# Varying a minibinder against mouse testis-expressed protein 30

A serine set between an arginine and a methionine marks this site on mouse testis-expressed protein 30, where it meets a glutamate from the first helix of a 73-residue minibinder.

Target sequence: MSHTEVKLKIPFGNKLLDAVCLVPNKNIAYGIILTHGASGDMNLPHLMSLASHLASHGFFCLRFTCKGLNIVHRIKAYKAVLNYLKTSGEYKLAGVFLGGRSMGSRAAASVMCHTEPDDADDFVRGLICISYPLHHPKQQHKLRDEDLFRIKDPVLFVSGSADEMCEKNLLEKVAQKMQAPSKIHWIEKANHSMAVKGRSTNDVFKEINTQILFWIQEITEMDKK

Starting binder: SFASGFSDDDLMEVFASLIEAFKPDFDEDDEELNMRLFKEFKKLNDAEFDALLAEADEAERRRRAADEADDSD

All structures, and all effects of changes on binding, are computed rather than measured. Each trial is compared with the parent sequence, meaning the best design so far, and every change is made in the binder.

## Trial 1

Val14Leu, Leu18Phe, Asp29Gly and Ala69Asp together are predicted to impair binding, so the parent sequence stays. In the first helix, Leu14 trades the target's Met165 for His136, which Phe18 also touches. Glycine in the following loop gives up Asp29's contact with target Gly68 and its hydrogen bond to the Leu69 backbone. Either rearrangement could be costly, whereas binder position 69 has no lasting target contact.

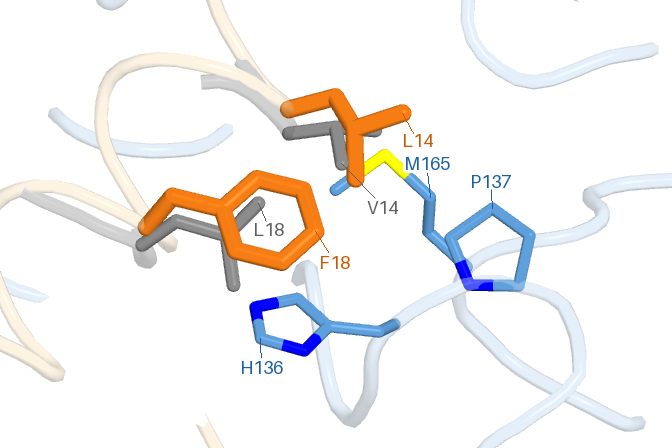
Val14Leu and Leu18Phe beside target His136, Pro137 and Met165, with old side chains gray, new ones orange and target residues blue. Dashes in these pictures mark polar contacts in a single prediction; the description keeps to bonds found in a majority of the models.

## Trial 2

Ala16Leu, Ser17Gln, Phe49Tyr and Arg64His leave the modelled interaction about the same and are not kept. Leu16 meets the same target residues as alanine, Leu69 and Met103. Gln17 lies against target His136 and Arg144 but loses serine's hydrogen bonds to the arginine, while the Tyr49 hydroxyl adds one to His136. His64 sheds both a repulsion from target Lys142 and a salt bridge to Glu146, so gains and losses may cancel.

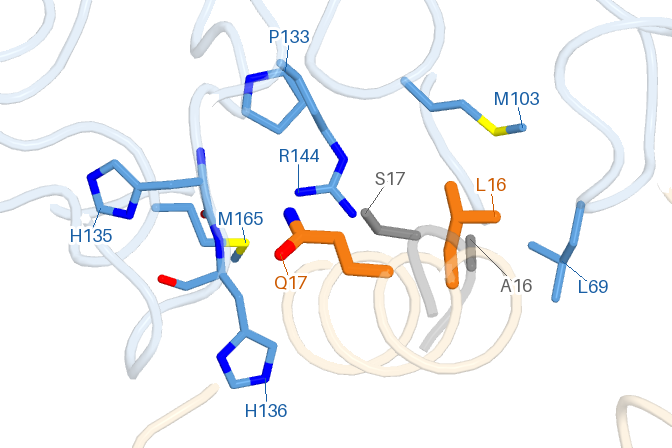
Ser17Gln and Ala16Leu with target Leu69, Met103, His136 and Arg144.

## Trial 3

Ala3Leu is plainly superior by the score and gives the new parent sequence. Neither side chain holds a contact with the target from this N-terminal loop position. The neighbouring binder residue Phe2, however, now rests on target Pro137, Lys138 and Glu164, which suggests that leucine acts indirectly by positioning the loop.

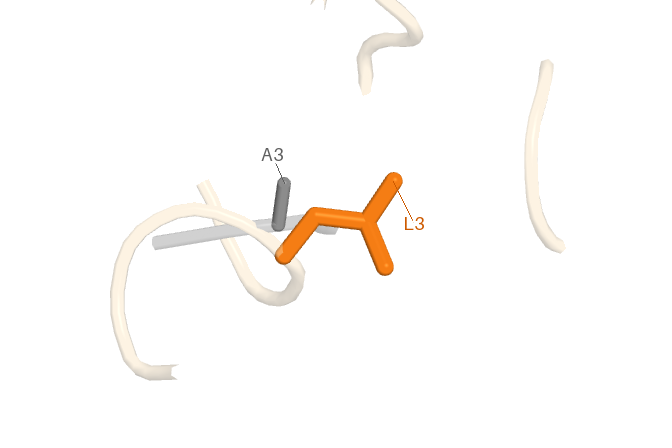
Ala3Leu, with no target residue near enough to be drawn.

## Trial 4

With Val14Met, Asp27Ser and Ala54Asp, the design is expected to be a weaker binder and is set aside. Met14 retains target Pro137 and Met165 and also reaches His136. Ser27 cannot make the loop aspartate's salt bridge to target Lys76, and Asp54 loses a faint contact with Gln139. Binder Asp10 also loses its pairing with target Arg101, so missing charge pairs may outweigh the extra packing.

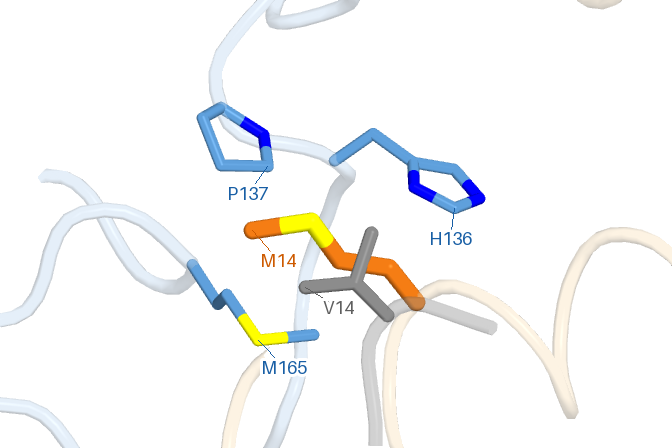
Val14Met among target His136, Pro137 and Met165.

## Trial 5

Lys23Phe makes little difference to predicted binding, and the parent sequence stands. The loop lysine has no regular partner on the target, and phenylalanine only grazes Asn70. A large hydrophobic ring probably offers little when it covers so little target surface.

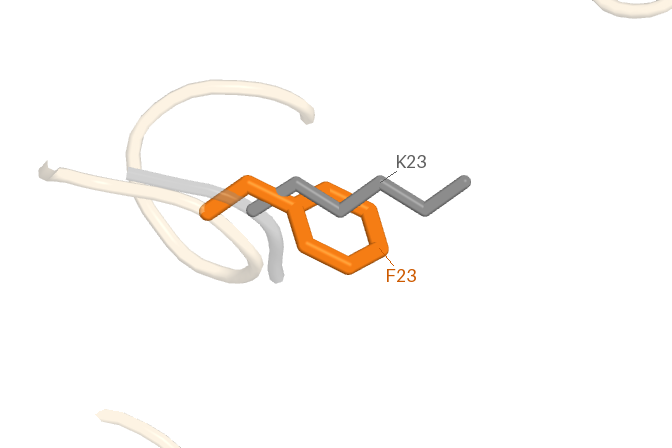
Lys23Phe, with no target residue within drawing distance.

## Trial 6

Val14Ile, Ser17Phe and Phe49Tyr are predicted to improve binding slightly, and all three are carried forward. Ile14 keeps valine's contacts with target Pro137 and Met165. Phe17 exchanges serine's hydrogen bonds for broad packing against target Pro133, His135, His136 and Arg144, whose rings and flat guanidinium group suit an aromatic neighbour. From the third helix, Tyr49 adds a hydrogen bond to His136 while staying on Lys138.

Better coverage around His136 is a plausible cause, perhaps partly offset by the loss of binder Asp10's salt bridge to target Arg101. None of the three changes is tested alone.

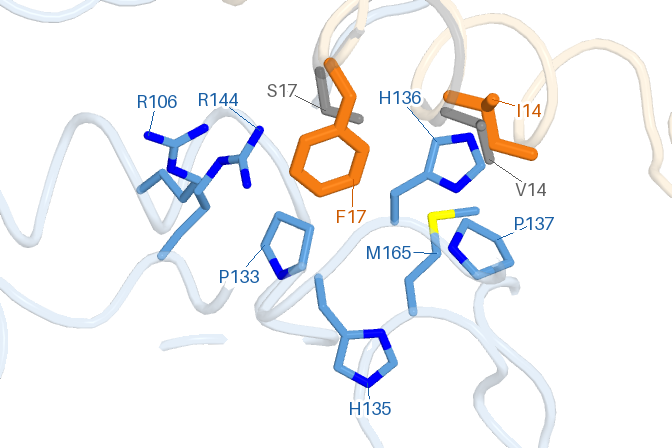
Ser17Phe and Val14Ile with target Pro133, His135, His136, Pro137, Arg144 and Met165.

## Trial 7

The combination of Phe2Tyr, Met12His, Glu13Ile and Glu28His is slightly inferior by the score and is dropped. Binder Glu13 pairs with target Arg101 and hydrogen-bonds to Ser102 and the backbones of Ala38 and Met103. Isoleucine packs in the same place but can make none of these bonds. Tyr2 loses target His136 and Pro137, while His12 and His28 keep their predecessors' partners. The penalty is surprisingly small for so many lost interactions.

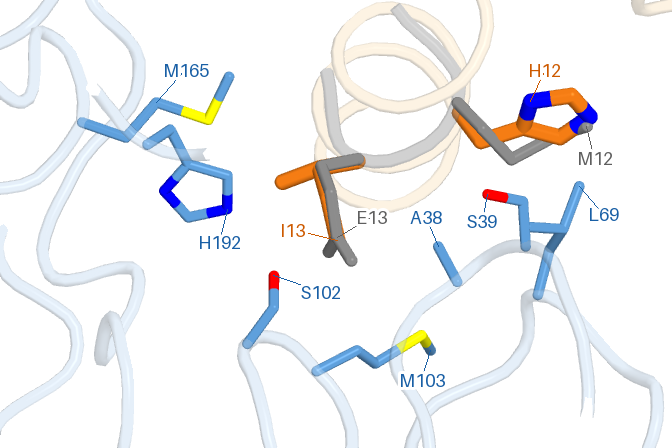
Glu13Ile and Met12His near target Ala38, Ser39, Leu69, Ser102 and Met103.

## Trial 8

After Asp10Gln, Phe17Ser and Asp29Phe, the modelled interaction gets weaker, so the parent sequence is retained. Gln10 bonds to target Glu164 instead of contacting Met165, His192 and Ser193. Ser17 hydrogen-bonds to Arg144 but vacates the surface the ring covered. Phe29 gains packing on target Lys67, Gly68 and His73, apparently too little to compensate.

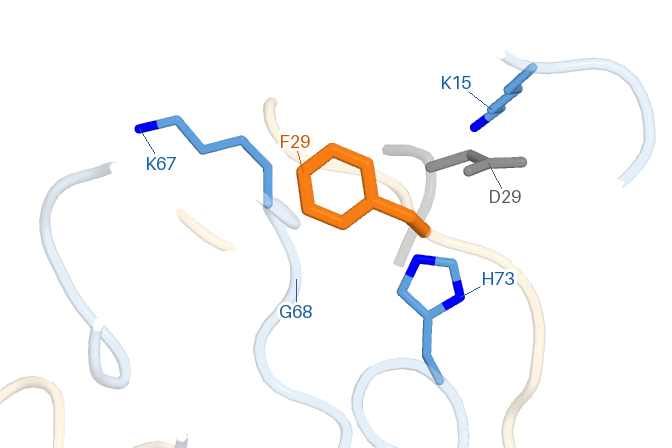
Asp29Phe beside target Lys15, Lys67, Gly68 and His73.

## Trial 9

Met12Val, Ala16Arg and Asp29Tyr yield what is expected to be a far weaker binder, and none is kept. Ala16 sits against target Met103. Arginine there bonds to the target's Leu69 backbone but brings positive charge close to Arg106 and Arg144. Val12 loses target Ser39, Tyr29 only brushes Asn70, and the whole binder shifts. Charge repulsion is a likely contributor, since the variant with uncharged Leu16 in trial 2 shows no such penalty.

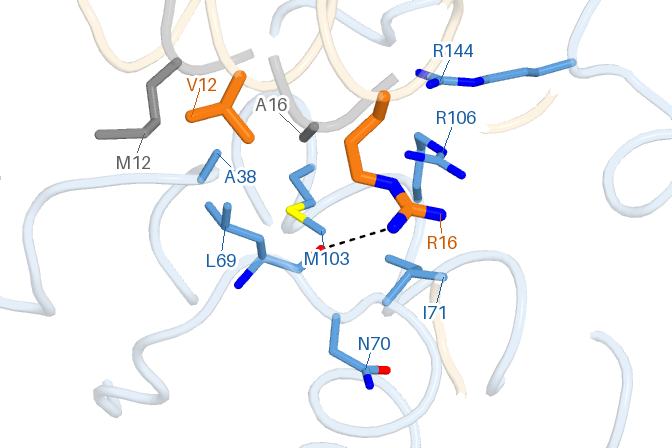
Ala16Arg and Met12Val with target Ala38, Leu69, Met103, Arg106 and Arg144.

## Trial 10

Ile19Phe is level with the parent sequence by the score and is not adopted. The ring keeps this first-helix position on target Leu69 and extends to Asn70, while binder Ala16 loses touch with target Met103. Isoleucine seems already to supply the useful hydrophobic contact.

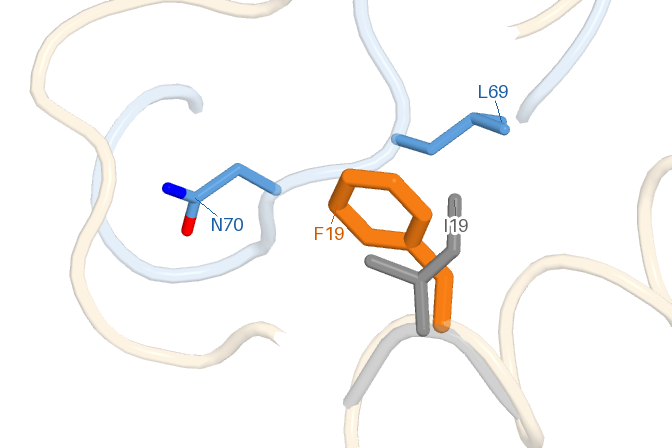
Ile19Phe against target Leu69 and Asn70.

## Trial 11

Ser7Asn, Asn34Phe and Glu60Tyr are predicted to preserve binding, leaving the parent sequence in place. Asn7 gains a hydrogen bond to target Ser193, and Phe34 in the second helix rests on Leu69 as asparagine does. Tyr60 forfeits the salt bridge to target Lys142. The new bond and the lost one may roughly balance.

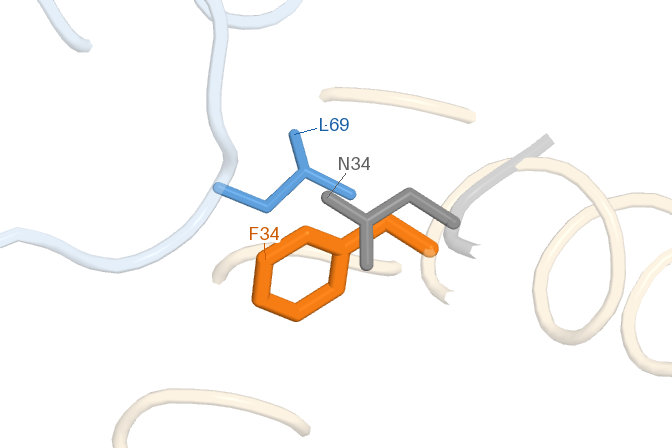
Asn34Phe next to target Leu69.

## Trial 12

With Asp29Trp, the modelled interaction holds steady, and the change is not carried forward. In the parent sequence, the aspartate only skims target Lys15 and His73. Tryptophan lies against Leu69, Asn70 and His73, but binder Glu31 and Asn34 lose their target contacts. Because this large ring is tolerated, bulk at position 29 alone is unlikely to explain trials 8 and 9.

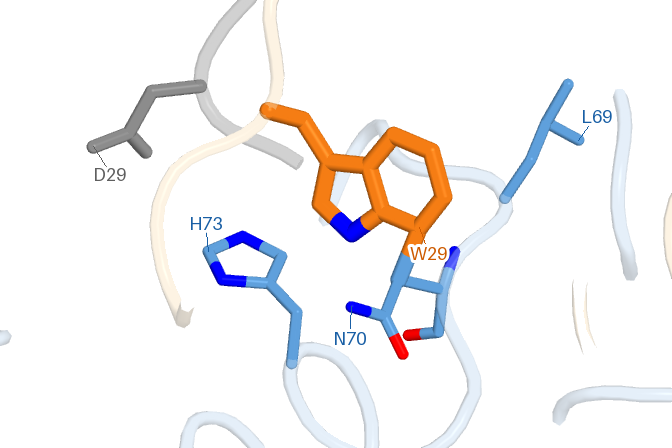
Asp29Trp with target Leu69, Asn70 and His73, the old binder overlaid on the new pose.

## Trial 13

Pro24Thr has essentially no effect on predicted binding, so proline remains. Both residues make only glancing contact with target Val72. The loop apparently does not depend on proline's rigidity here.

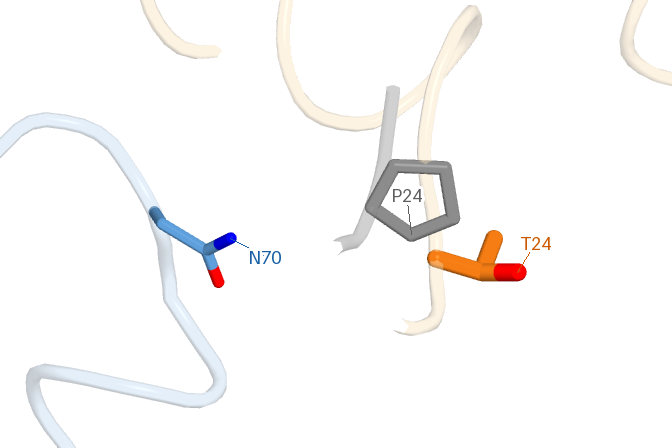
Pro24Thr near target Asn70.

## Trial 14

A variant with Phe2Trp, Phe6Trp and Ile14Leu is expected to bind about as well as the parent sequence, which stays. Trp2 covers the same target stretch as phenylalanine, His136 to Lys138, and Trp6 adds Met165 to Pro137 and Glu164. Leu14 keeps both Pro137 and Met165, suggesting that the setback in trial 1 depends on the residues accompanying that leucine.

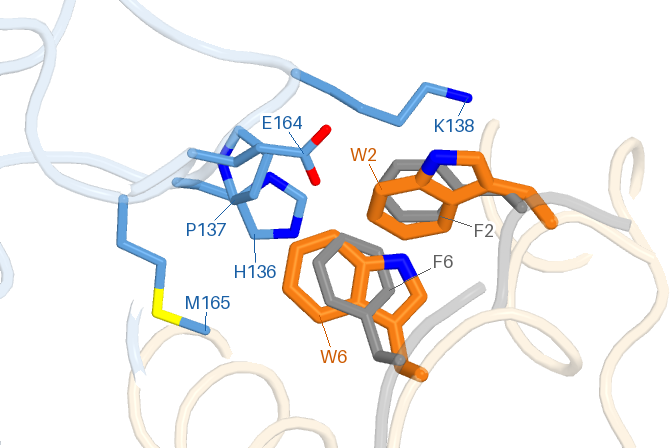
Phe2Trp and Phe6Trp beside target His136, Pro137, Lys138, Glu164 and Met165.

## Trial 15

Asp9Ser, Ala16Leu, Lys23Glu and Glu28Asn come out about even by the score and are not retained. Ser9 preserves the hydrogen bond to target Ser39, so that bond seems not to need a charge. Leu16 adds target Leu69 to its Met103 contact, but binder Ile19 loses Leu69, possibly a simple exchange. Positions 23 and 28 remain peripheral.

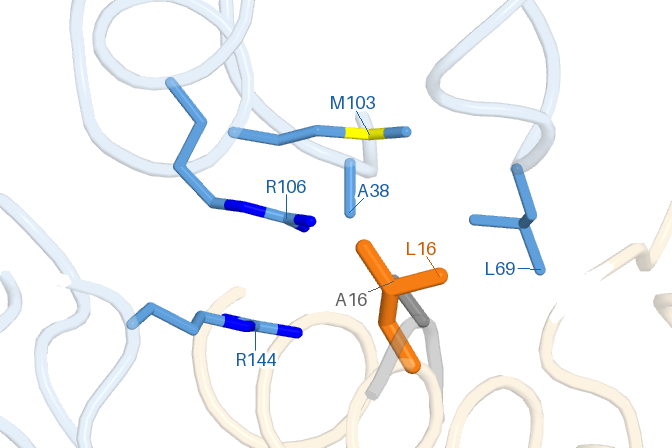
Ala16Leu among target Ala38, Leu69, Met103, Arg106 and Arg144.

## Trial 16

With Gly5Lys, Lys23Phe, Asp57Asn and Arg63Asn, the modelled interaction gets slightly stronger, and all four changes are kept. Lys5 gives the N-terminal loop a salt bridge to target Glu164, where glycine makes no lasting contact. Phe23 hydrogen-bonds through its backbone to target Asn70. Asn57 keeps the bond to target Gln139 and replaces the Lys142 salt bridge with a hydrogen bond, while position 63 stays off the interface. The new charge pair is a plausible but unproven cause, given that Lys23Phe alone is neutral in trial 5.

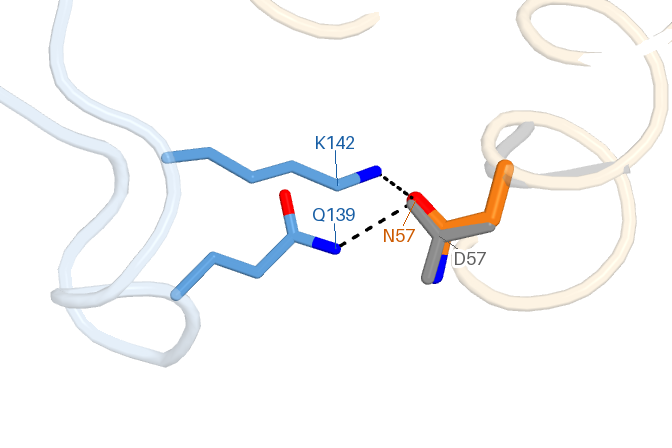
Asp57Asn with target Gln139 and Lys142.

## The best design

The variant from trial 16 is the best overall and is far superior to the start by the score. It carries Ala3Leu, Gly5Lys, Val14Ile, Ser17Phe, Lys23Phe, Phe49Tyr, Asp57Asn and Arg63Asn, and its interface is predicted with confidence.

Final binder: SFLSKFSDDDLMEIFAFLIEAFFPDFDEDDEELNMRLFKEFKKLNDAEYDALLAEANEAERRNRAADEADDSD

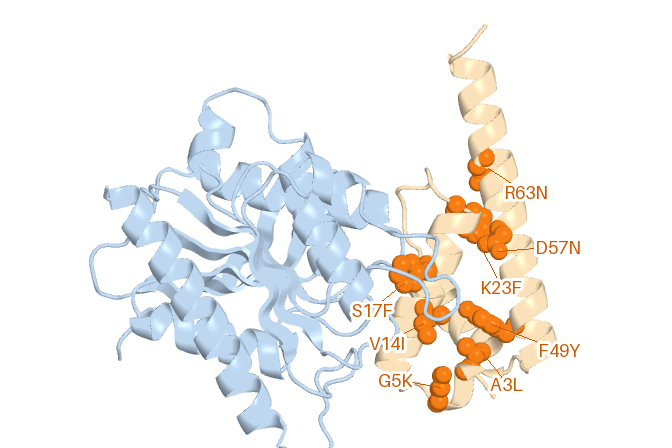
The whole final complex, with the target pale blue, the binder pale orange and side chains that differ from the start as orange spheres.

## What this target wants from a binder

The predictions favor a first helix that combines acidic anchors with hydrophobic packing. Binder Glu13 engages target Arg101 and Ser102, Asp10 meets Ser193, and Glu20, never varied, pairs with Arg106 and Arg144. Binder Met12, Phe15 and Ile19 cover target Leu69. Around target His136 and Pro137, the favored combination is Ile14, an aromatic Phe17 and a hydrogen-bonding Tyr49.

At the edges, the predictions favor Leu3 in an N-terminal loop with aromatic residues at positions 2 and 6, and possibly Lys5 opposite target Glu164. Acidic binder residues at 27, 50 and 60 complement target Lys76, Lys138 and Lys142.

Position 16 appears to need an uncharged side chain such as alanine or leucine, and positive charge there, beside the target's arginines, is the main thing to avoid. Variants that remove Glu13, Asp27, or Asp10 together with Phe17 are also predicted to be weaker, though always alongside other changes. Extra bulk at positions 2, 6, 19, 29 or 34 brings no predicted gain in the variants tried.